User: The target is a Zn-ribbon domain-containing OB-fold protein from the TACK group.

Target sequence: MSIEYDGRTGKPIYIDEREFKVRYRSSLGFLEEYFRGLEEGRILAVRCMDCGARYYPPRSFCIECGSRNIRFYQLSDVGKLVTYTEINVKPQTHSDYTDYIVGVVEVDGVKLVGHVNAKFEDLKPDIDVSISVDRRDGDTYYRIIFKPLERD

Starting minibinder: SAEEDLQLILRFLYEEHGPREMTYEPRDRYPDRLELIVSFDDGDEMFVTWYAERIKDFTVRFN

In silico complex, binder last:
């Protein structure tokens, strides 16, 4: 067993008789519009044009009625914070804790999950939050960020 | 439902902190919050405190 570093991500990769890093290639196809939206700071969901069911993340067919008549729509940039979770990560080999907040936000008939950029004491269920897309280093370039709106 | 919202959060945490294997251990349950310990196979721990006004009447399931 040995440790190597991925030249593109900089993350350590250990190697044994099993493939540790999964690589796969798939056509973006249906999802191309979704990812282009994220690059532009827009979050897309889909709606079934036959039964009205809505999905996030986007799906290429309706699981309610089986229709393939699916269209993208852009989500509003304000939603309602349904619930939230405080996360405290305690690394065994490092003394520093990493704390963050994860929220579930309802917007335009779907639910989003993302990071909440606020102090815990400022949060309560059912508040309005702004919704934005942020870039991150590493394997995941885009994250959804929620921020409480001022009550003015 | 509150159960569905928790499952969304748990999936998010799996994607955020994977590919490490995770084991979930329920802790105390209160009318307005649920506490979990998530243990990773490298020894890291993550303490999850979930706050929801609606959790008092549902059963948590782990897959």

Advisor: Every structure and outcome discussed here comes from computation, not from experiment.

User: Are the binder mutations Leu13Gln and Thr49Val predicted to improve binding?

Advisor: No, predicted binding is far worse. Leu13, in the binder's first helix, packs against target Ile87 and Tyr100, while Thr49, in its third strand, pairs backbone to backbone with target Glu86. The variant has no reliable pose, so its contacts are unknown. A polar glutamine may suit that hydrophobic patch poorly, but either mutation could be responsible. The starting sequence remains the working design.

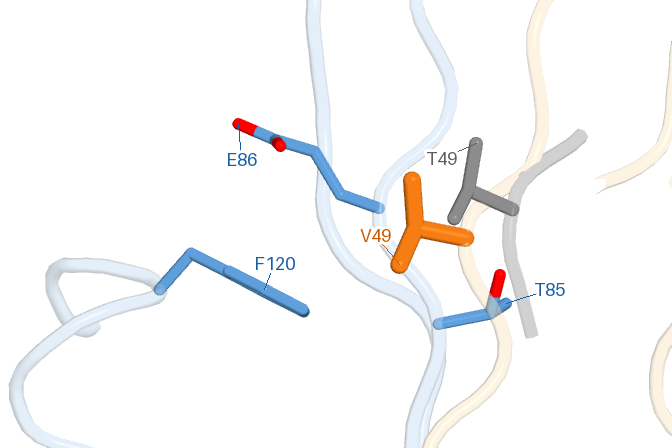
Thr49Val beside target Thr85, Glu86 and Phe120, with the old side chain gray, the new one orange and target residues blue. Only one of the repeated predictions is pictured each time, with dashes for its possible hydrogen bonds; the description keeps to bonds found in a majority of the models.

User: Going by the predictions, would you keep or drop Phe12Ile with Glu45Ala?

Advisor: Drop it; modelled binding suffers greatly. The helix residue Phe12 lies against target Val102, Val113, Gly114 and His115, and the strand residue Glu45 makes a backbone hydrogen bond with target Lys90. The variant cannot be placed with confidence. Alanine can still offer that backbone bond, so I suspect the loss of the broad aromatic ring, though the pair doesn't isolate it.

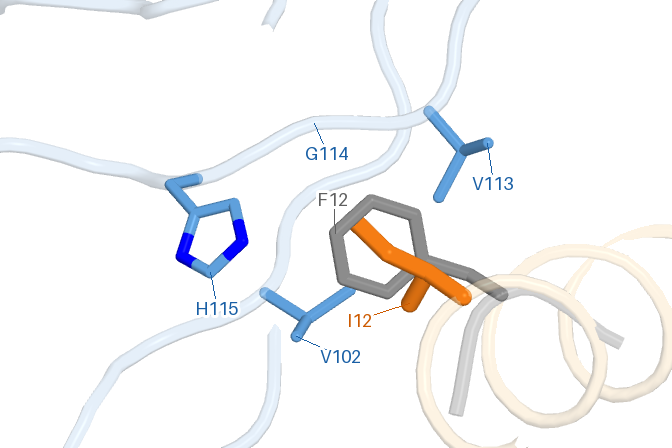
Phe12Ile with target Val102, Val113, Gly114 and His115.

User: Claim: the Glu45Gln variant and the working design are predicted to bind about equally. True or false?

Advisor: True, about equally. Glutamine keeps the same backbone bond to target Lys90, which suggests that the negative charge adds little here. The working design retains Glu45.

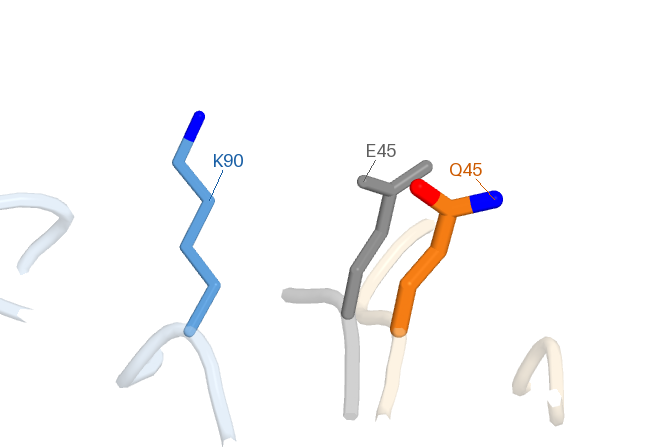
Glu45Gln next to target Lys90.

User: Do Phe47Leu and Trp50His weaken the predicted interaction?

Advisor: No, it is predicted to tighten, and both enter the working design. In the binder's third strand, Leu47 preserves the backbone pairing with target Asn88 but gives up the phenylalanine's packing on target Lys90. Trp50 touches target Thr83 and Thr85 and hydrogen-bonds to Thr83; His50 still rests on Thr83 but bonds to Thr85. A smaller polar ring may fit these threonines better, although the credit belongs to the pair. In the helix, Asp5 gains contact with target Val104 and Phe12 loses target Gly114.

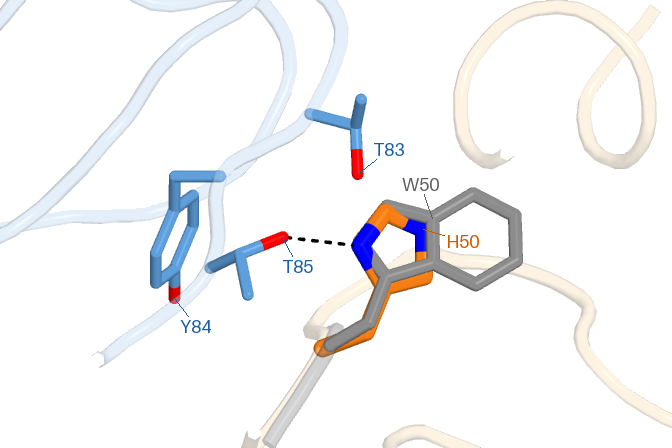
Trp50His alongside target Thr83, Tyr84 and Thr85.

User: State whether Asp5Ser with Met46Ile is predicted to be favourable or unfavourable.

Advisor: Unfavourable, so the pair is discarded. Asp5 packs against target Thr83 and Val104 and forms a salt bridge with target Lys111; short, uncharged serine only grazes them. On the strand, Met46 covers target Ile87 and Val89, whereas isoleucine reaches just Val89. Binder Glu4 picks up a bridge to Lys111, apparently too little to compensate.

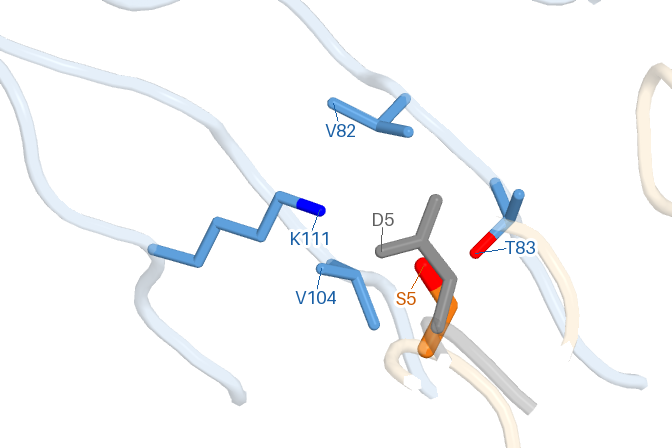
Asp5Ser with target Val82, Thr83, Val104 and Lys111.

User: Should Leu8Phe with Gly43Glu improve binding, according to the model?

Advisor: No, it makes predicted binding much worse. Leu8 packs from the helix onto target Lys111, and Gly43, in the third strand, lightly brushes target Gln92. No dependable pose emerges for the variant. Both mutations add bulk, and glutamate restricts the backbone more than glycine does, so crowding or strain is plausible but unconfirmed.

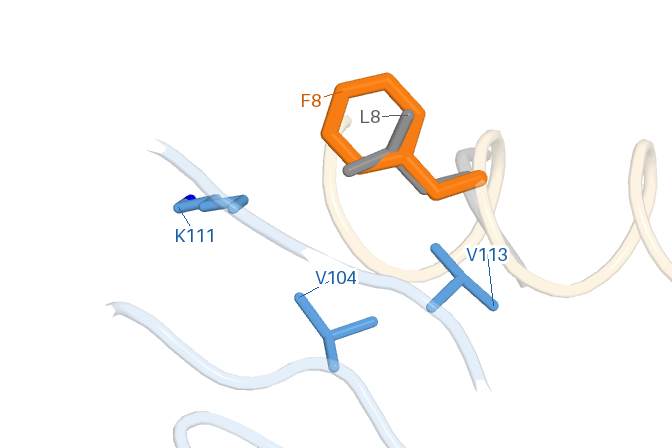
Leu8Phe near target Val104, Lys111 and Val113.

User: Would the predictions have you keep or drop Asp5Tyr with Thr49His?

Advisor: Drop it; computed binding falls steeply, and the binder's placement becomes uncertain. Tyrosine cannot reproduce the salt bridge from Asp5 to target Lys111. Histidine could in principle maintain the backbone pairing of Thr49 with target Glu86, but with no trustworthy pose I cannot apportion the damage.

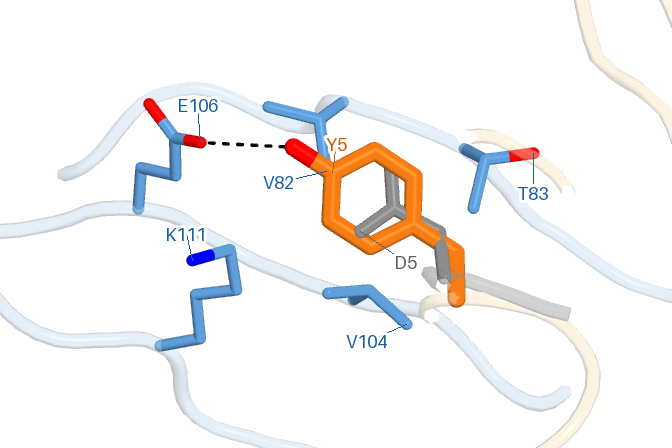
Asp5Tyr among target Val82, Thr83, Val104, Glu106 and Lys111.

User: Claim: adding Asp44Thr and Met46Arg leaves predicted binding about the same. True or false?

Advisor: False; the variant is predicted to bind worse and is set aside. The strand residue Asp44 touches target Pro91 and hydrogen-bonds to the backbone of target Gln92, while threonine makes no lasting contact. Arg46 preserves methionine's packing on target Ile87 and Val89 and adds a bond to target Tyr100.

Binder Glu16 and Thr49 also gain bonds, to target Tyr100 and Thr85 respectively. But three others disappear: binder His17 to target Tyr100, Glu45 to Lys90, and His50 to Thr85. The new hydrogen bonds seem to come at the expense of more useful ones.

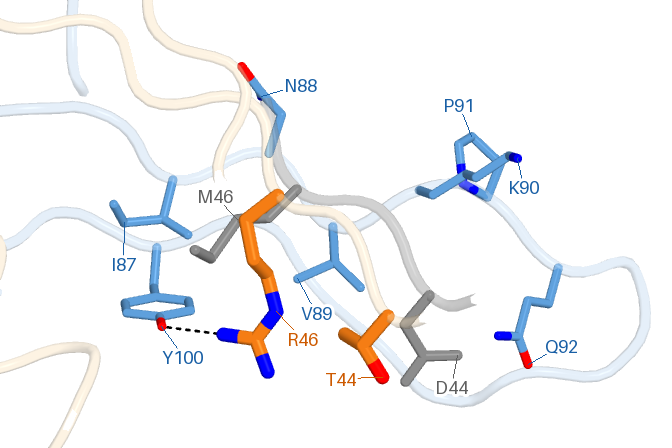
Met46Arg and Asp44Thr with target Ile87, Val89, Lys90, Pro91, Gln92 and Tyr100.

User: Is the combination of Ala2Ser, Asp5Glu and Glu53Lys expected to weaken the interaction?

Advisor: No, the modelled interaction strengthens, and all three are carried forward. In a binder loop, Glu53 sits near the like-charged target Asp126; lysine turns that into a salt bridge and packs on target Pro125. The longer Glu5 keeps the aspartate's contacts, including the bridge to target Lys111, and also reaches target Val82. Position 2 has no stable contact either way.

Binder Glu4 now bridges to Lys111 too, and Ala52 meets target Thr83, though Tyr51 loses its backbone bond to that threonine. Better charge matching is a likely explanation, but no mutation is tested alone.

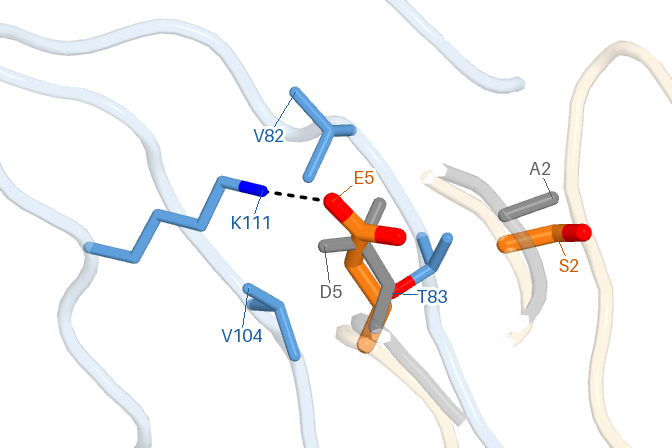
Asp5Glu and Ala2Ser with target Val82, Thr83, Val104 and Lys111.

User: State whether Glu5Asp, Glu45Thr and Ala52Gly together look favourable or unfavourable in the model.

Advisor: Unfavourable; none is adopted. Asp5 still bridges to target Lys111 but no longer reaches target Val82. Thr45 maintains the backbone bond to target Lys90, while Gly52 lacks the methyl group that touches target Thr83 and may loosen the loop. Binder Glu4 loses its salt bridge and Lys53 slips off target Pro125. These losses apparently outweigh the restored contacts of binder Leu13 with target Tyr100 and binder Tyr51 with Thr83.

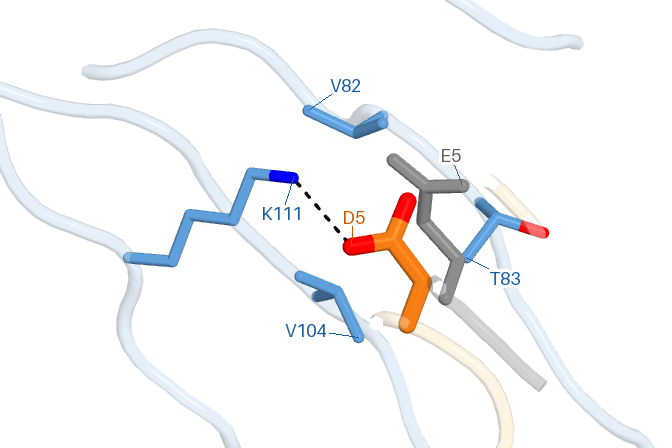
Glu5Asp beside target Val82, Thr83, Val104 and Lys111.

User: Do Asp28Gly and Lys56Glu improve predicted binding?

Advisor: Yes, and both join the working design. Position 28 lies in the binder's first strand and position 56 in a loop. Neither touches the target consistently before or after, so contacts don't explain the gain. An effect on the binder's own fold is possible.

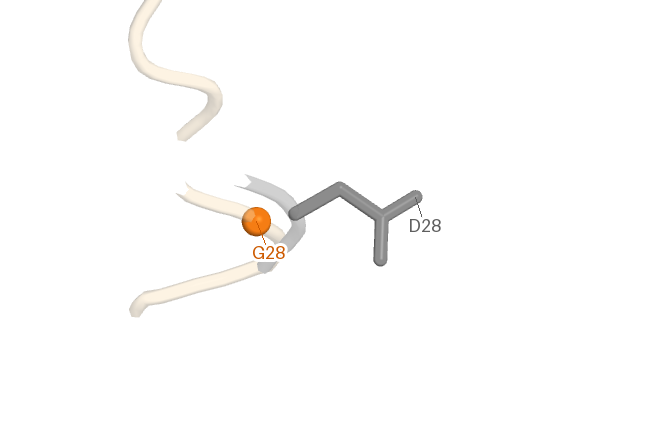
Asp28Gly, with no target residue close enough to draw.

User: On the computed evidence, would you keep or drop Tyr24Ile?

Advisor: Keep it; predicted binding improves, so the working design takes Ile24. This first-strand position has no persistent target contact with either residue. Isoleucine favours strands and might steady the binder's sheet, but that is an inference from general chemistry.

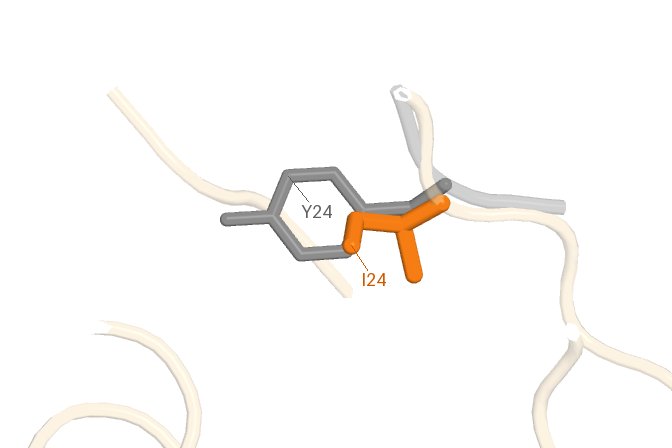
Tyr24Ile, too far from the target for any of its residues to appear.

User: Claim: the His17Leu variant and the working design bind about equally in the model. True or false?

Advisor: False; the variant is predicted to bind worse, so His17 stays. From the helix, histidine both packs against target Tyr100 and hydrogen-bonds to it. Leucine has no polar side-chain atoms and loses the packing as well, while binder Leu8 gains a contact with target Val104. Since this is a lone mutation, it gives direct support for a hydrogen-bonding ring beside that tyrosine.

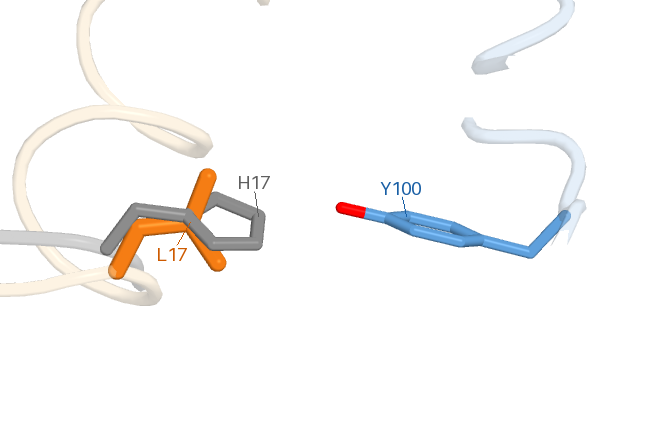
His17Leu next to target Tyr100.

User: Do Glu45Asn and Ala52Pro weaken the modelled interaction?

Advisor: Yes, the predicted weakening is severe, and the pair is rejected. Asn45 keeps the backbone bond to target Lys90 and even packs against it. Ala52 only skims target Val82, Thr83 and Pro125, and proline skims just Thr83. Such small contact changes don't account for the drop. Proline may distort the loop following the binding strand, though asparagine cannot be cleared.

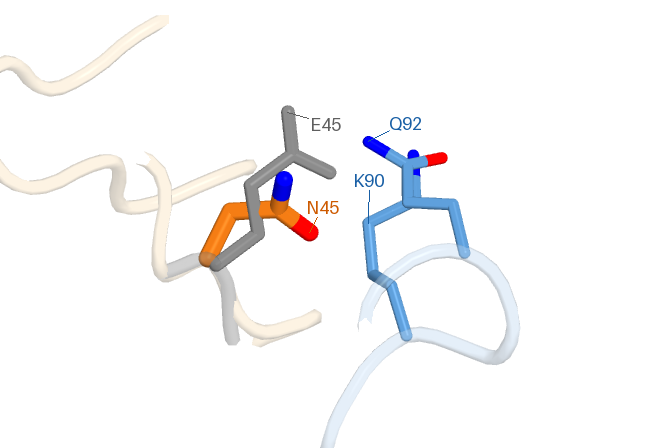
Glu45Asn with target Lys90 and Gln92, the old binder laid onto the new pose.

User: State whether the prediction for Phe12Ile with Tyr51Phe is favourable or unfavourable.

Advisor: Strongly unfavourable, so neither is kept. Phe51 preserves tyrosine's backbone pairing with target Tyr84 and its packing on Tyr84 and target Phe120. Ile12, however, scarcely reaches target Val113, where phenylalanine spans target Val102, Val113 and His115. Binder Leu8 loses its packing and Glu4 its salt bridge, although Glu45 gains packing on target Lys90. This suggests a helix that seats poorly without the ring, consistent with the earlier Phe12Ile variant.

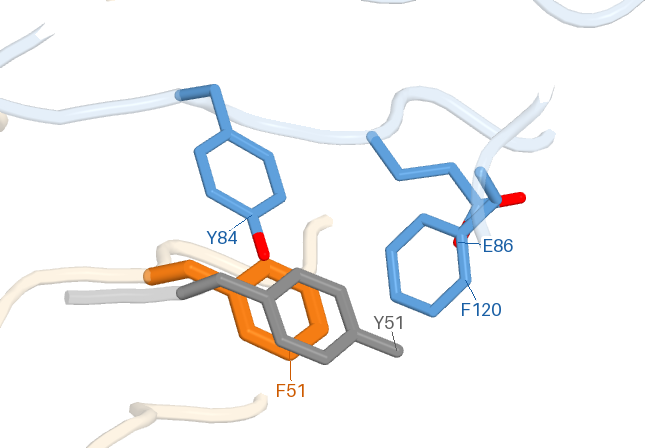
Tyr51Phe with target Tyr84, Glu86 and Phe120.

User: Are Glu5Tyr, His50Ile and Lys53Asp together expected to improve binding?

Advisor: No, computed binding is far poorer, and the working design stands. Tyr5 packs widely and hydrogen-bonds to target Glu106, but forfeits the salt bridge to target Lys111. Ile50 touches target Thr85 without histidine's hydrogen bond and leaves target Thr83. Asp53 replaces the bridge to target Asp126 with a like-charge encounter. Binder Phe12 and Asp44 gain contacts, while Ile9 loses target Val102. The lost polar pairings plausibly dominate.

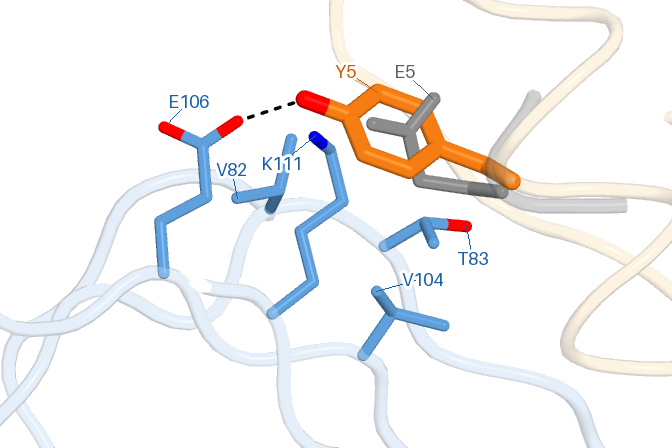
Glu5Tyr among target Val82, Thr83, Val104, Glu106 and Lys111.

User: Judging from the model, would you keep or drop Phe12Met with Ala52Leu?

Advisor: Drop it; predicted binding suffers badly. Met12 retains phenylalanine's partners and adds target Gly114, while Leu52 loses alanine's faint contacts. Binder Leu8 leaves target Val113, but Leu13, Glu16 and Tyr51 all gain interactions, so the contacts don't explain the decline. Flexible methionine may anchor less firmly than a ring, or leucine may disturb the loop.

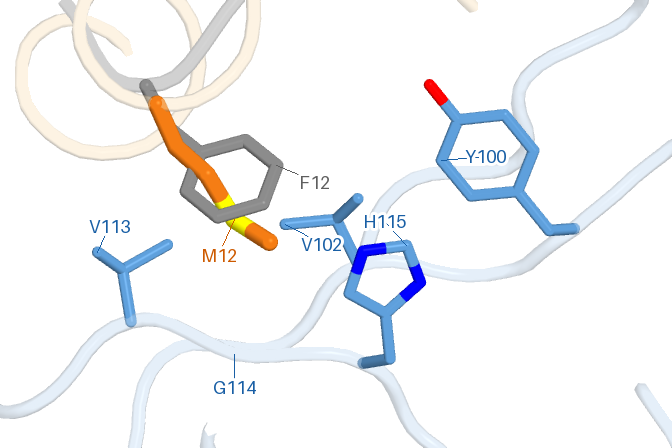
Phe12Met with target Tyr100, Val102, Val113, Gly114 and His115.

User: Claim: Glu16Asp with Glu45Val is predicted to bind about as well as the working design. True or false?

Advisor: False; modelled binding is worse, and both mutations are left out. The helix residue Glu16 lightly touches target Tyr100 and His115, and the shorter aspartate brushes only Tyr100. Val45 keeps the backbone bond to target Lys90. Binder Leu8 gains target Val104, but His17 loses its hydrogen bond to Tyr100, a possible cause that echoes His17Leu.

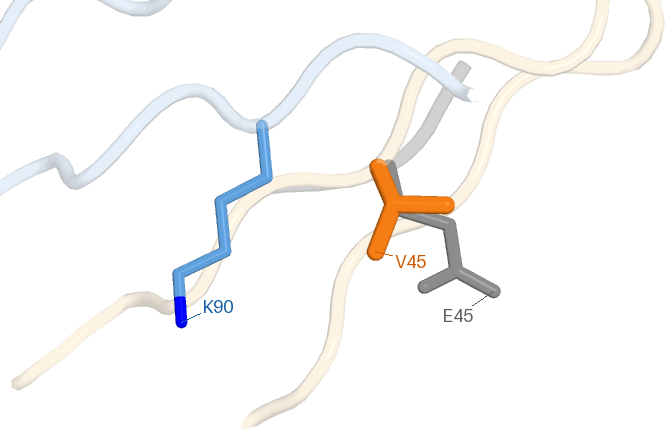
Glu45Val next to target Lys90.

User: Which design comes out best overall, and what does this target want from a binder?

Advisor: The best is the working design reached with Tyr24Ile, which also carries Ala2Ser, Asp5Glu, Asp28Gly, Phe47Leu, Trp50His, Glu53Lys and Lys56Glu. It is predicted to bind far better than the start, with a confidently modelled interface.

Its sequence: SSEEELQLILRFLYEEHGPREMTIEPRGRYPDRLELIVSFDDGDEMLVTHYAKRIEDFTVRFN

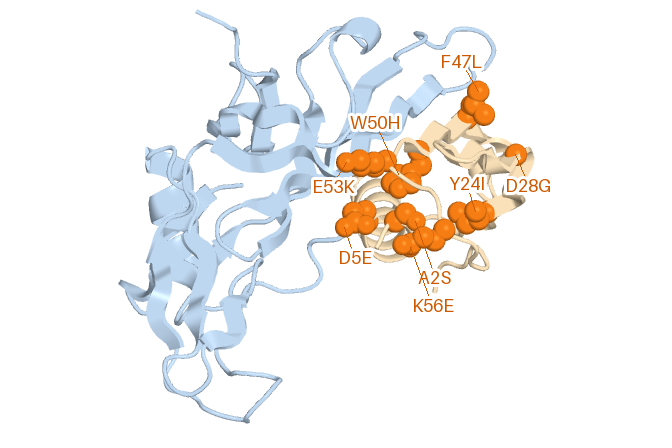
The whole final complex, with the target pale blue, the binder pale orange and side chains that differ from the start as orange spheres.

The predictions favour a binder strand whose positions 45, 47, 49 and 51 pair through the backbone with target Lys90, Asn88, Glu86 and Tyr84. Along it, hydrophobic Met46 and Val48 cover target Ile87, His50 bonds to target Thr85, and an aromatic ring at 51 meets target Tyr84 and Phe120.

On the helix, they favour aliphatic side chains at 8, 9 and 13 and phenylalanine at 12, over the target patch that includes Ile87, Val102, Val104 and Val113, with His17 bonding to target Tyr100. Charges should complement the target: glutamates at 4 and 5 for its Lys111, and lysine at 53 for its Asp126. Away from the interface, Ile24 and the Gly28 and Glu56 pair also help.

The predictions argue against leucine at 17 and, less certainly because these mutations come in combinations, against replacing Phe12 or Met46, removing the charge at 5, putting an acid at 53, or exchanging Ala52 for glycine, proline or leucine.